Mutating a minibinder against a Ktedonobacterales ester cyclase

The target was an ester cyclase from Ktedonobacterales, possibly a single domain of the protein.

Target sequence: MEANQALVKRYYEEVLTKRNLQLIDGLFAPDYVYHYSDVPPGLAPGLAGFKQLVSRLLSGYPNLQFSVGEQTVEGDKVISHFTARSNPPIGPVMTIPADPKQVAGSETIKGTSRDRIVNGKIVESWVHFDMPQPLPQVEELPPEEGNK

Starting minibinder: SLSPEVRRELRRLLRRARRAYKRGDDAGTVRALHAFLLKLAQSPAGYRKARKLLRRARKETGYPFFPFHLRRFIRLAQAVINQ

Backbone model:
């Protein structure tokens, strides 16, 4: 099971952070299935589409870095807690901190992946980024509108 | 109740984002939109608008930090300026 944890860690650190996209064929099964909530239209099916998705992510965030923290094993799945950091911060569209001055440096976004592994290859993944929740309106300046 | 100076800066940043997007410069587009959000969030009224914009973008794009949803975010940001 340490080998399966290392396999997932290699994806985040070698493929995504170090941009060694040629490793994808060695880490992922040819019939790999990914479950991202909003996949853009027009991607090729299967692993080829996944490569296109990774390439597009990396082109938009040239300094994107991932680190893998705690990992646990549930049967044939590895659950990994990761952080992502970018400069500029990941998504002007994703976070606005409660104190605007907190964005002077790099920001991190946390997430969780669940990866099913068969015969030393990743065959299926579910990925969730921890999106910031809207701040309570009652503790801030008077709103023009309610929380929407 | 954004000041005319703030509105002018927001328009400038959004034009920058549009030009970068047209060039296929995804990183430049992201940087310009980030600067737009930071400028918008500097005042109480702007901060509320920025949070509303992000909630709307998350609902409409679903994956707002991928570059391929940037066109829709630019359109939503324009609507904020037009208010």
């Amino acid at each position: 099971m340490e080998a399966n944890q290392a396999l997932v860690k290699r994806y985040y650190e070698e493929v995504l952070t170090k941009r060694n996209l040629q490793l994808i064929d060695g880490l992922f099964a040819p019939d790999y299935v990914y479950h991202y909530s909003d996949v853009p239209p027009g991607l090729a099916p299967g692993l080829a589409g996944f490569k296109q998705l990774v390439s597009r992510l990396l082109s938009g965030y040239p300094n994107l870095q991932f680190s893998v923290g705690e990992q646990t094993v549930e049967g044939d799945k590895v659950i990994s807690h990761f952080t992502a950091r970018s400069n500029p911060p990941i998504g002007p569209v994703m976070t606005i901190p409660a104190d605007p001055k907190q964005v002077a440096g790099s920001e991190t976004i946390k997430g969780t992946s669940r990866d099913r592994i068969v015969n030393g290859k990743i065959v299926e993944s579910w990925v969730h980024f921890d999106m910031p929740q809207p701040l309570p309106q009652v503790e801030e300046l008077p709103p023009e509108e309610g929380n929407k | 109740s954004l000041s005319p100076e703030v509105r002018r800066e927001l328009r400038r940043l959004l034009r920058r984002a549009r030009r970068a997007y047209k060039r296929g410069d995804d990183a430049g587009t992201v940087r310009a939109l980030h600067a737009f959000l930071l400028k918008l969030a500097q005042s109480p009224a702007g901060y509320r608008k920025a949070r509303k914009l992000l909630r709307r973008a998350r609902k409409e794009t679903g994956y707002p930090f991928f570059p391929f949803h940037l066109r829709r975010f630019i359109r939503l940001a324009q609507a904020v300026i037009n208010q």

The structures and binding outcomes here are all predictions, with no experimental measurements behind them.

The first design changed the binder by Pro44→Glu + Phe65→Lys + Phe73→Thr, in helix 3, a loop and helix 4 respectively. The starting sequence had no reliable placement on the target, so these residues had no known partners. The modelled interaction got weaker. The variant could not be placed with confidence either, leaving no contacts to explain why.

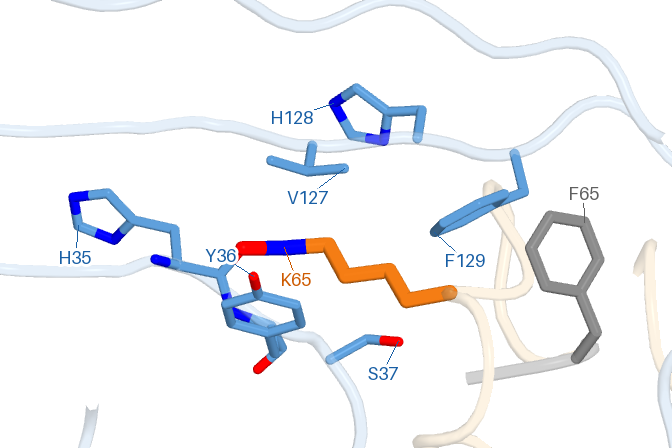
Phe65→Lys near target Tyr36 and Phe129, with the old binder laid onto the new pose, the old side chain in gray, the new one in orange and target residues in blue. Only one of the repeated predictions is pictured each time, with dashes for its possible hydrogen bonds; the description keeps to bonds found in a majority of the models.

Leu38→Phe put an aromatic ring in the binder's helix 2, again at a position without established contacts. By the model, this design was less likely to bind than the starting sequence. Its position on the target remained uncertain, as did the reason.

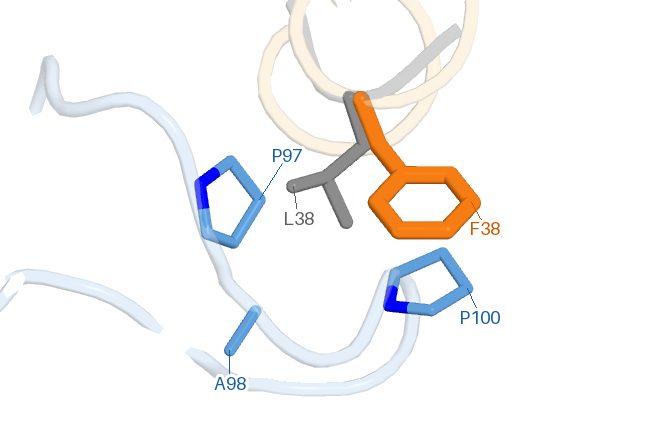
Leu38→Phe near target Pro97, Ala98 and Pro100, with the old binder overlaid on the new pose.

Arg51→Gln removed a positive charge from helix 3, where the arginine had no assignable partner. The modelled interaction became much stronger, and this design became the parent sequence, the basis for further mutations and comparisons. The binder now had a credible pose, with Gln51 grazing target Leu135. So light a contact hardly explains the gain, though a shorter, neutral side chain may sit more easily beside a hydrophobic loop residue.

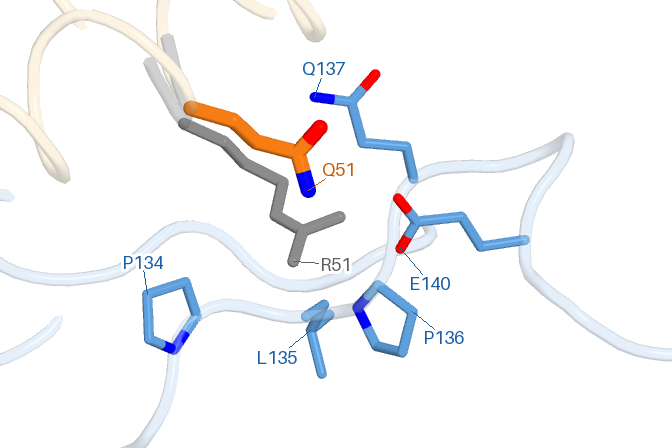
Arg51→Gln beside target Pro134, Leu135 and Pro136.

Thr61→Val swapped a hydroxyl for a methyl group on a helix 3 residue that brushed target Asp38. The modelled interaction weakened. Val61 packed against target Pro92 and the binder shifted, gaining contacts with target Pro88, Ile109 and Phe129. However, binder Gly62 and Phe65 lost their backbone hydrogen bonds to target Asp38 and Tyr61, and the new packing apparently did not compensate.

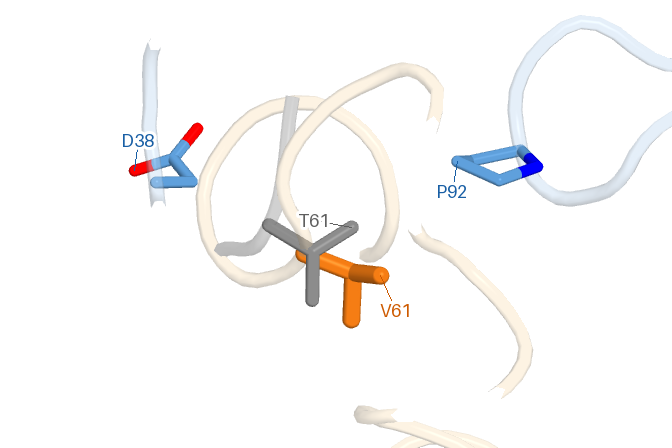
Thr61→Val with target Asp38 and Pro92.

Gln51→Tyr enlarged the side chain that lightly touched target Leu135. The model made this design much less likely to bind. Tyrosine did pack against Leu135, but the binder moved: its Asp26 and Ala27 lost their hold on target Ser59, and its Arg58 lost a hydrogen bond to the backbone of target Pro132. Accommodating the ring probably cost more elsewhere than it earned locally.

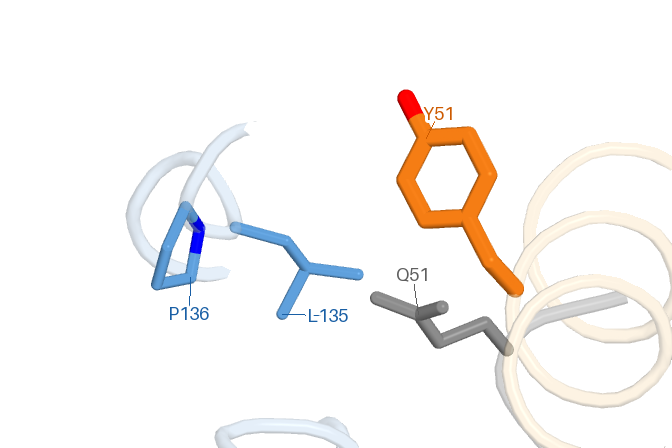
Gln51→Tyr next to target Leu135 and Pro136.

Val30→Lys + Arg55→Asp + Arg58→Leu altered two binder helices. Val30 had rested on target Gly60 and Tyr61. Arg55 had packed on target Pro134 and Arg58 on Met131, and they hydrogen-bonded to the backbone of Leu135 and Pro132 respectively. Predicted binding fell sharply, and no dependable pose remained. Neither aspartate nor leucine can donate those side-chain hydrogen bonds, and lysine put a charge at a packing position, so any of the mutations could have contributed.

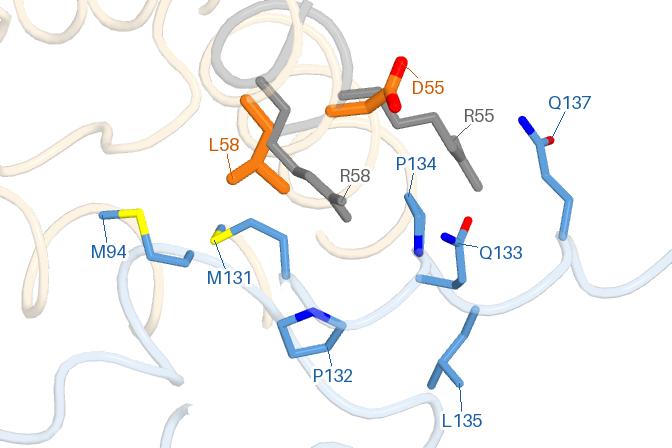
Arg55→Asp + Arg58→Leu along target Met131 to Leu135, with the variant laid onto the parent's pose.

Next came Ala27→Glu + His34→Arg + Phe65→Tyr. In helix 2, Ala27 had made a backbone-to-backbone hydrogen bond with target Ser59 and packed on Pro62, while His34 lay against target Pro92. Binder Phe65 had nestled among target Tyr61, Met94, Phe129 and Met131. The modelled interaction was far weaker, and the binder lost its defined position. Adding charges and a hydroxyl at largely nonpolar contacts may have been costly, but the effects could not be separated.

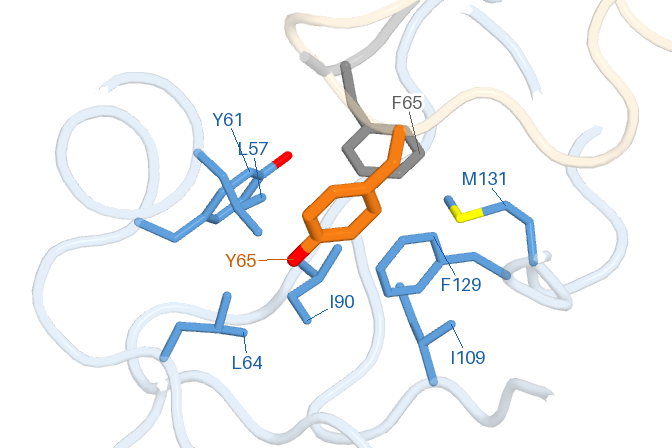
Phe65→Tyr among target Leu57, Tyr61, Ile90, Phe129 and Met131.

Tyr21→Trp + Val30→Tyr + His34→Arg introduced larger side chains in helices 1 and 2. Tyr21 had only skimmed target Arg56, whereas Val30 sat on target Gly60 and Tyr61, and His34 on Pro92. Binding became much less likely by the model. With no trustworthy pose to inspect, crowding along helix 2 was only a plausible guess.

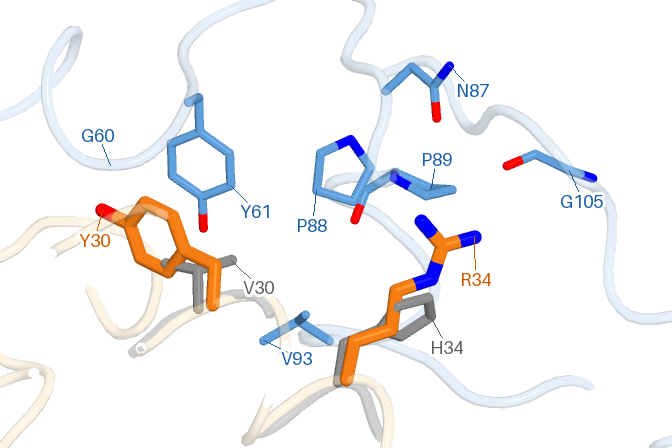
Val30→Tyr + His34→Arg near target Gly60, Tyr61, Pro88 and Pro89, with the variant overlaid on the parent's pose.

Val30→Tyr was then made alone, replacing the small side chain against target Gly60 and Tyr61. The modelled interaction again got much weaker, with no reliable placement, so this mutation was enough to do serious damage. Packing against a glycine means approaching the target's backbone closely, which likely leaves too little room for a ring.

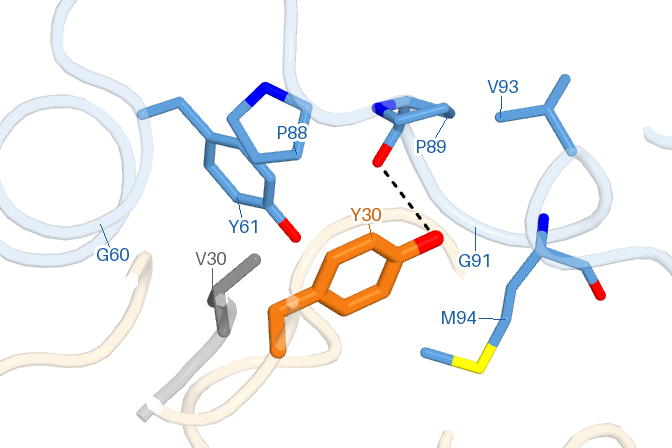
Val30→Tyr near target Gly60, Tyr61 and Pro88.

In His34→Asn + Arg55→Lys + Tyr63→Trp, the old residues had touched separate patches. His34 met target Pro92, Arg55 engaged Pro134 and the Leu135 backbone, and Tyr63, in the binder's loop, packed on target Phe129 and Met131. The design was far less likely to bind, according to the model, and could not be confidently positioned. The mutations looked conservative, but each changed shape or hydrogen-bonding geometry, and none could be singled out.

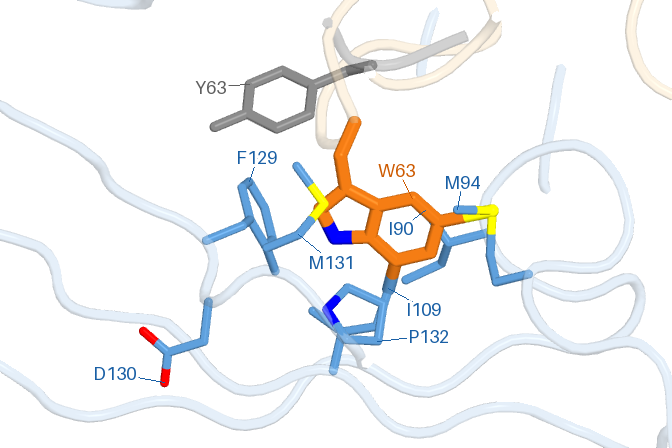
Tyr63→Trp near target Ile90, Phe129 and Met131.

Ala50→Leu + Arg58→Lys + Phe68→Ile changed helix 3 and the loop. Ala50 had grazed target Ile96, Arg58 had held Met131 and the Pro132 backbone, and Phe68 had packed on target Pro40, Leu53 and Arg56. The modelled interaction got weaker. Leu50 reached target Pro100 and Val103, Lys58 made only glancing contacts, and Ile68 exchanged target Leu53 for Leu43. In the shifted pose, helix 2 gained contacts with target Val103, but binder Asp26 no longer packed on target Arg56, nor Tyr63 on Met131. The trade seems to have been a poor one.

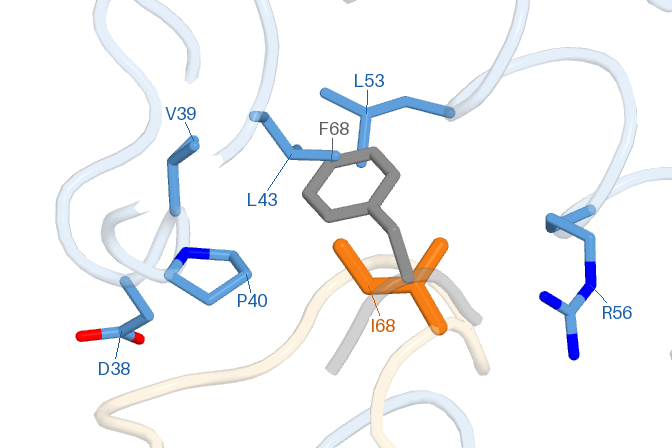
Phe68→Ile beside target Pro40, Leu43, Leu53 and Arg56.

Phe65→Met exchanged the loop ring that touched target Tyr61, Met94, Phe129 and Met131 for a flexible hydrophobic chain. This greatly weakened the modelled interaction. Methionine kept the backbone hydrogen bond and packing with Tyr61, but otherwise met target Ile90 and Val93. The binder slid, losing backbone hydrogen bonds to target Ser59 and Asp38. Hydrophobicity alone was apparently insufficient here, and the ring's shape probably mattered.

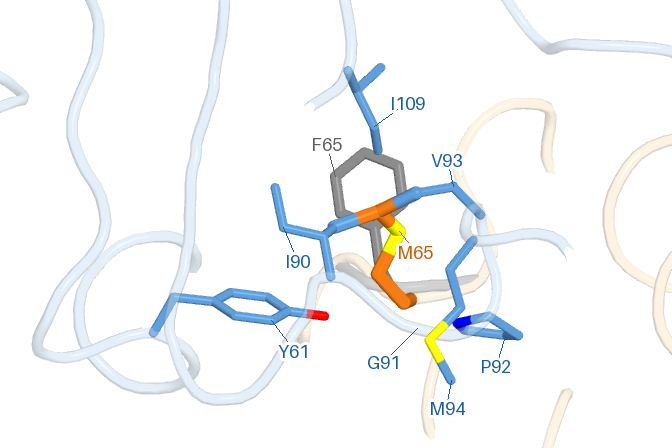
Phe65→Met among target Tyr61, Ile90, Val93 and Met94.

Pro44→Arg + Arg58→Thr + Leu70→Val followed. Pro44 in helix 3 and Leu70 in helix 4 had no persistent target partners, while Arg58 contacted target Met131 and the Pro132 backbone. The modelled interaction got stronger, and these mutations joined Gln51 in a new parent sequence. Arg44 just reached target Leu141 and Pro142, and Thr58 and Val70 made no steady contact. The binder resettled, with its Val30 and His34 gaining target Pro88, and His34 leaving Pro92 and meeting Thr95. Better seating of helix 2 may have outweighed the loss of hydrogen bonds, including those from binder Gly62 and Phe65, but no single mutation could be credited.

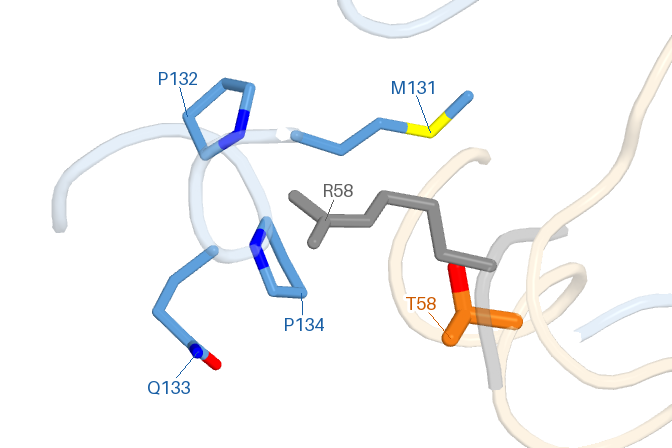
Arg58→Thr beside target Met131, Pro132, Gln133 and Pro134.

Leu54→Phe enlarged a helix 3 residue that packed on target Pro92, Val93 and Ile96. Relative to the new parent, binding was much less likely by the model. The ring contacted target Leu135 instead, while binder His34 and Leu37 lost target Thr95, and Leu37 also lost Pro92. Phenylalanine probably did not fit the space leucine had filled, disturbing the neighboring helix too.

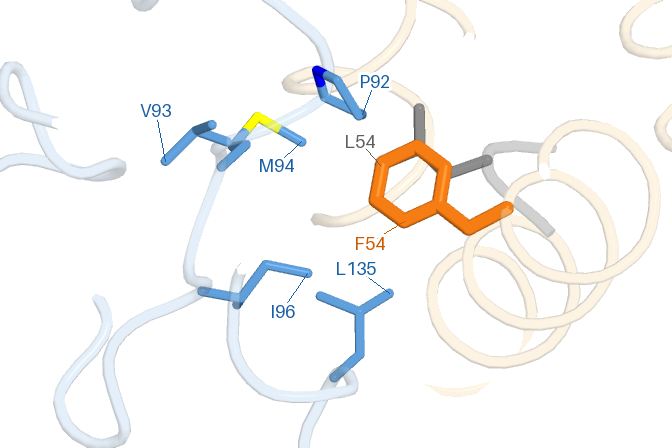
Leu54→Phe with target Pro92, Val93, Ile96 and Leu135.

Ala27→Tyr + Tyr63→Val + Phe65→Trp redistributed the binder's aromatic bulk. Ala27 had contacted target Ser59 and Pro62, Tyr63 had covered Val93 and Met131, and Phe65 now sat among target Leu57, Ile90 and Met131. The modelled interaction weakened greatly. Tyr27 packed on target Pro62 and Pro88 but lacked the Ser59 hydrogen bond, Val63 moved to target Tyr36, and Trp65 only brushed Tyr61. Helix 2 also lost packing as the pose changed. Giving up the loop's hydrophobic contacts was likely part of the cost.

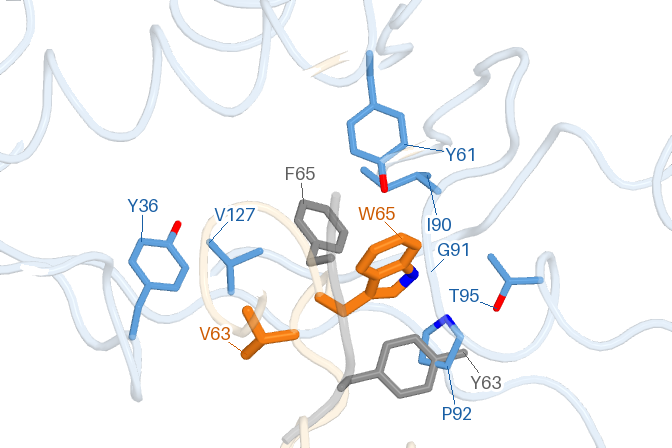
Phe65→Trp + Tyr63→Val near target Tyr36, Tyr61 and Ile90.

Gln51→Arg restored the original residue where glutamine now packed on target Leu135. The model rated the design much less likely to bind. Arginine kept that packing and added a hydrogen bond to the Leu135 backbone, while binder Leu38 lost target Thr95. These contacts poorly explain so large a drop, but the result agreed with the earlier preference for a smaller, neutral residue here.

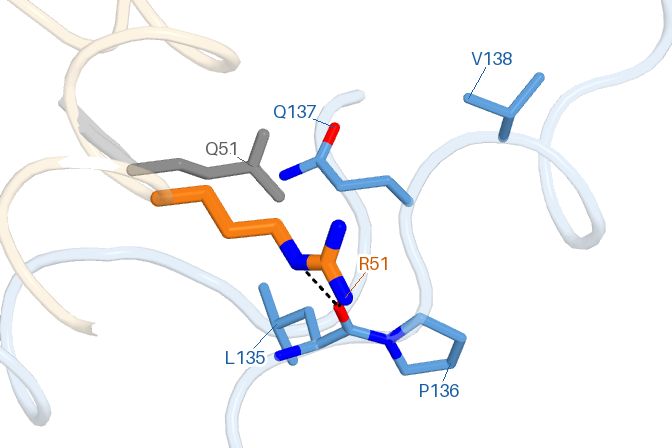
Gln51→Arg along target Leu135, Pro136, Gln137 and Val138.

Ala41→Gly removed a helix 2 methyl group that rested on target Ile96. The modelled interaction was essentially unchanged, and the parent sequence was kept. Gly41 faintly touched target Pro100, and binder Leu38 again lost Thr95. Both lost contacts therefore seemed peripheral.

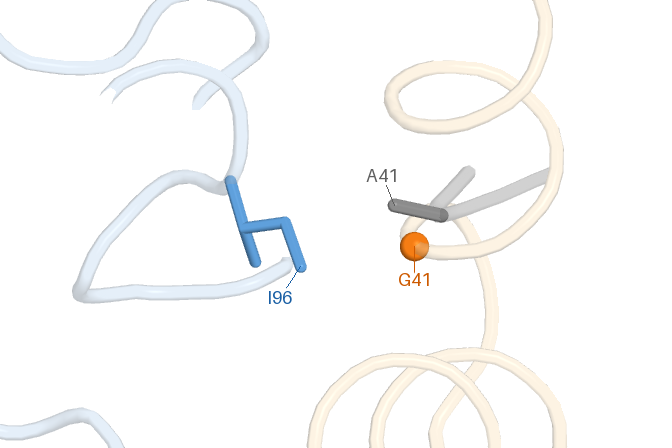
Ala41→Gly beside target Ile96.

Arg44→Gly + Arg55→Lys + Phe66→Leu shortened side chains in helix 3 and the loop. Arg44 had skimmed target Leu141 and Pro142, and Arg55 had held Pro134 and the Leu135 backbone. Phe66 had packed on target Pro92 and hydrogen-bonded through its backbone to Tyr61. The result was a far weaker modelled interaction. Gly44 and Leu66 only grazed target Glu145 and Leu57 respectively, Lys55 had no lasting partner, and helix 2 lost contacts with target Thr95 and Ile96 as the binder shifted. Releasing several anchors together probably explained the decline.

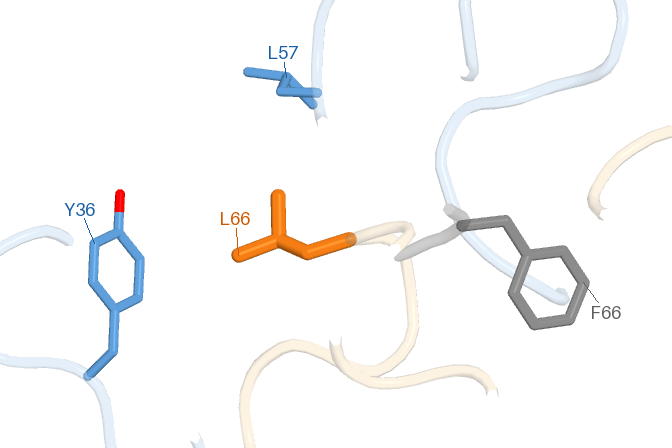
Phe66→Leu near target Tyr36 and Leu57, with the old binder laid onto the new pose.

Phe65→His put a smaller, polar ring where phenylalanine packed on target Leu57, Ile90 and Met131. By the model, binding became much less likely. His65 contacted target Phe129 instead, binder Pro64 lost target Pro92, and binder Leu37 and Leu38 lost Thr95. Together with the methionine result, this suggested that the site needs both phenylalanine's shape and its nonpolar character.

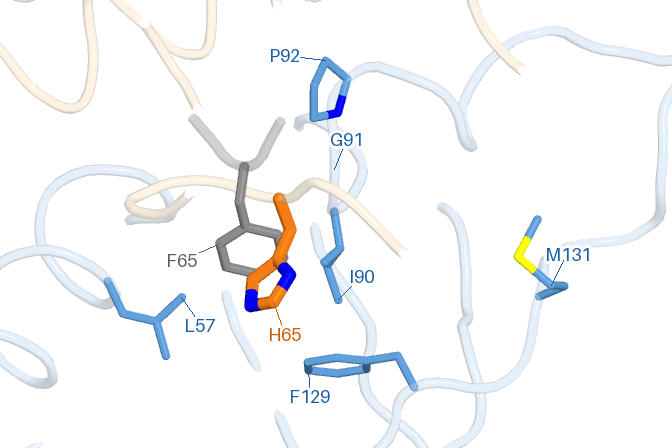
Phe65→His among target Leu57, Ile90, Phe129 and Met131.

The best design overall carried Pro44→Arg + Arg51→Gln + Arg58→Thr + Leu70→Val. It had a confidently predicted interface and was, by the model, far more likely to bind than the starting minibinder.

Final sequence: SLSPEVRRELRRLLRRARRAYKRGDDAGTVRALHAFLLKLAQSRAGYRKAQKLLRRATKETGYPFFPFHVRRFIRLAQAVINQ

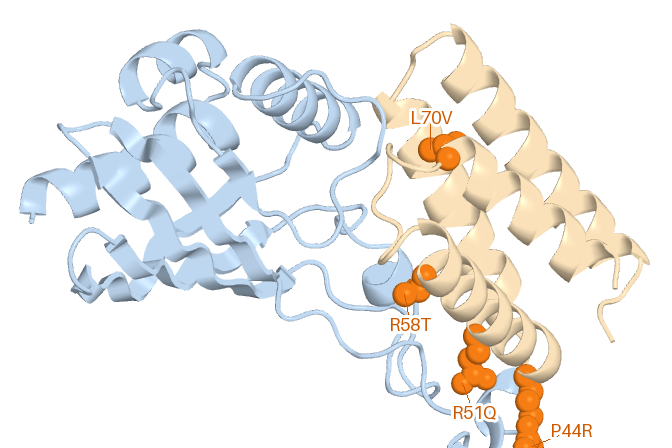
The final complex, with the target in pale blue, the binder in pale orange and the side chains that differ from the start as orange spheres.

The predictions favor a binder that fits closely against this target's proline-rich, hydrophobic loops, with a few polar anchors. On binder helix 2, Asp26 forms a salt bridge with target Arg56, Ala27 makes a backbone hydrogen bond to Ser59, and a compact Val30 fits against Gly60, Tyr61 and Pro88. Binder His34 and Leu37 continue the packing over target Pro88, Pro89, Pro92, Thr95 and Ile96. On helix 3, the favored residues are an aliphatic Leu54 against target Pro92, Val93 and Ile96, and a neutral Gln51 beside Leu135. Binder Tyr47 and Arg55 add packing and hydrogen bonds to the backbone of target Pro97 and Leu135 respectively, though neither was tested alone.

In the binder's loop, the predictions most clearly favor phenylalanine at 65, against target Leu57, Ile90 and Met131. The rings of binder Tyr63, Phe66 and Phe68 extend that surface, but were only changed in combinations. The mutations to avoid, by the model, are bulky rings at binder positions 30, 51 and 54, arginine at 51, methionine or histidine at 65 and, less severely, valine at 61. A new local contact was seldom predicted to help when it came at the expense of packing elsewhere.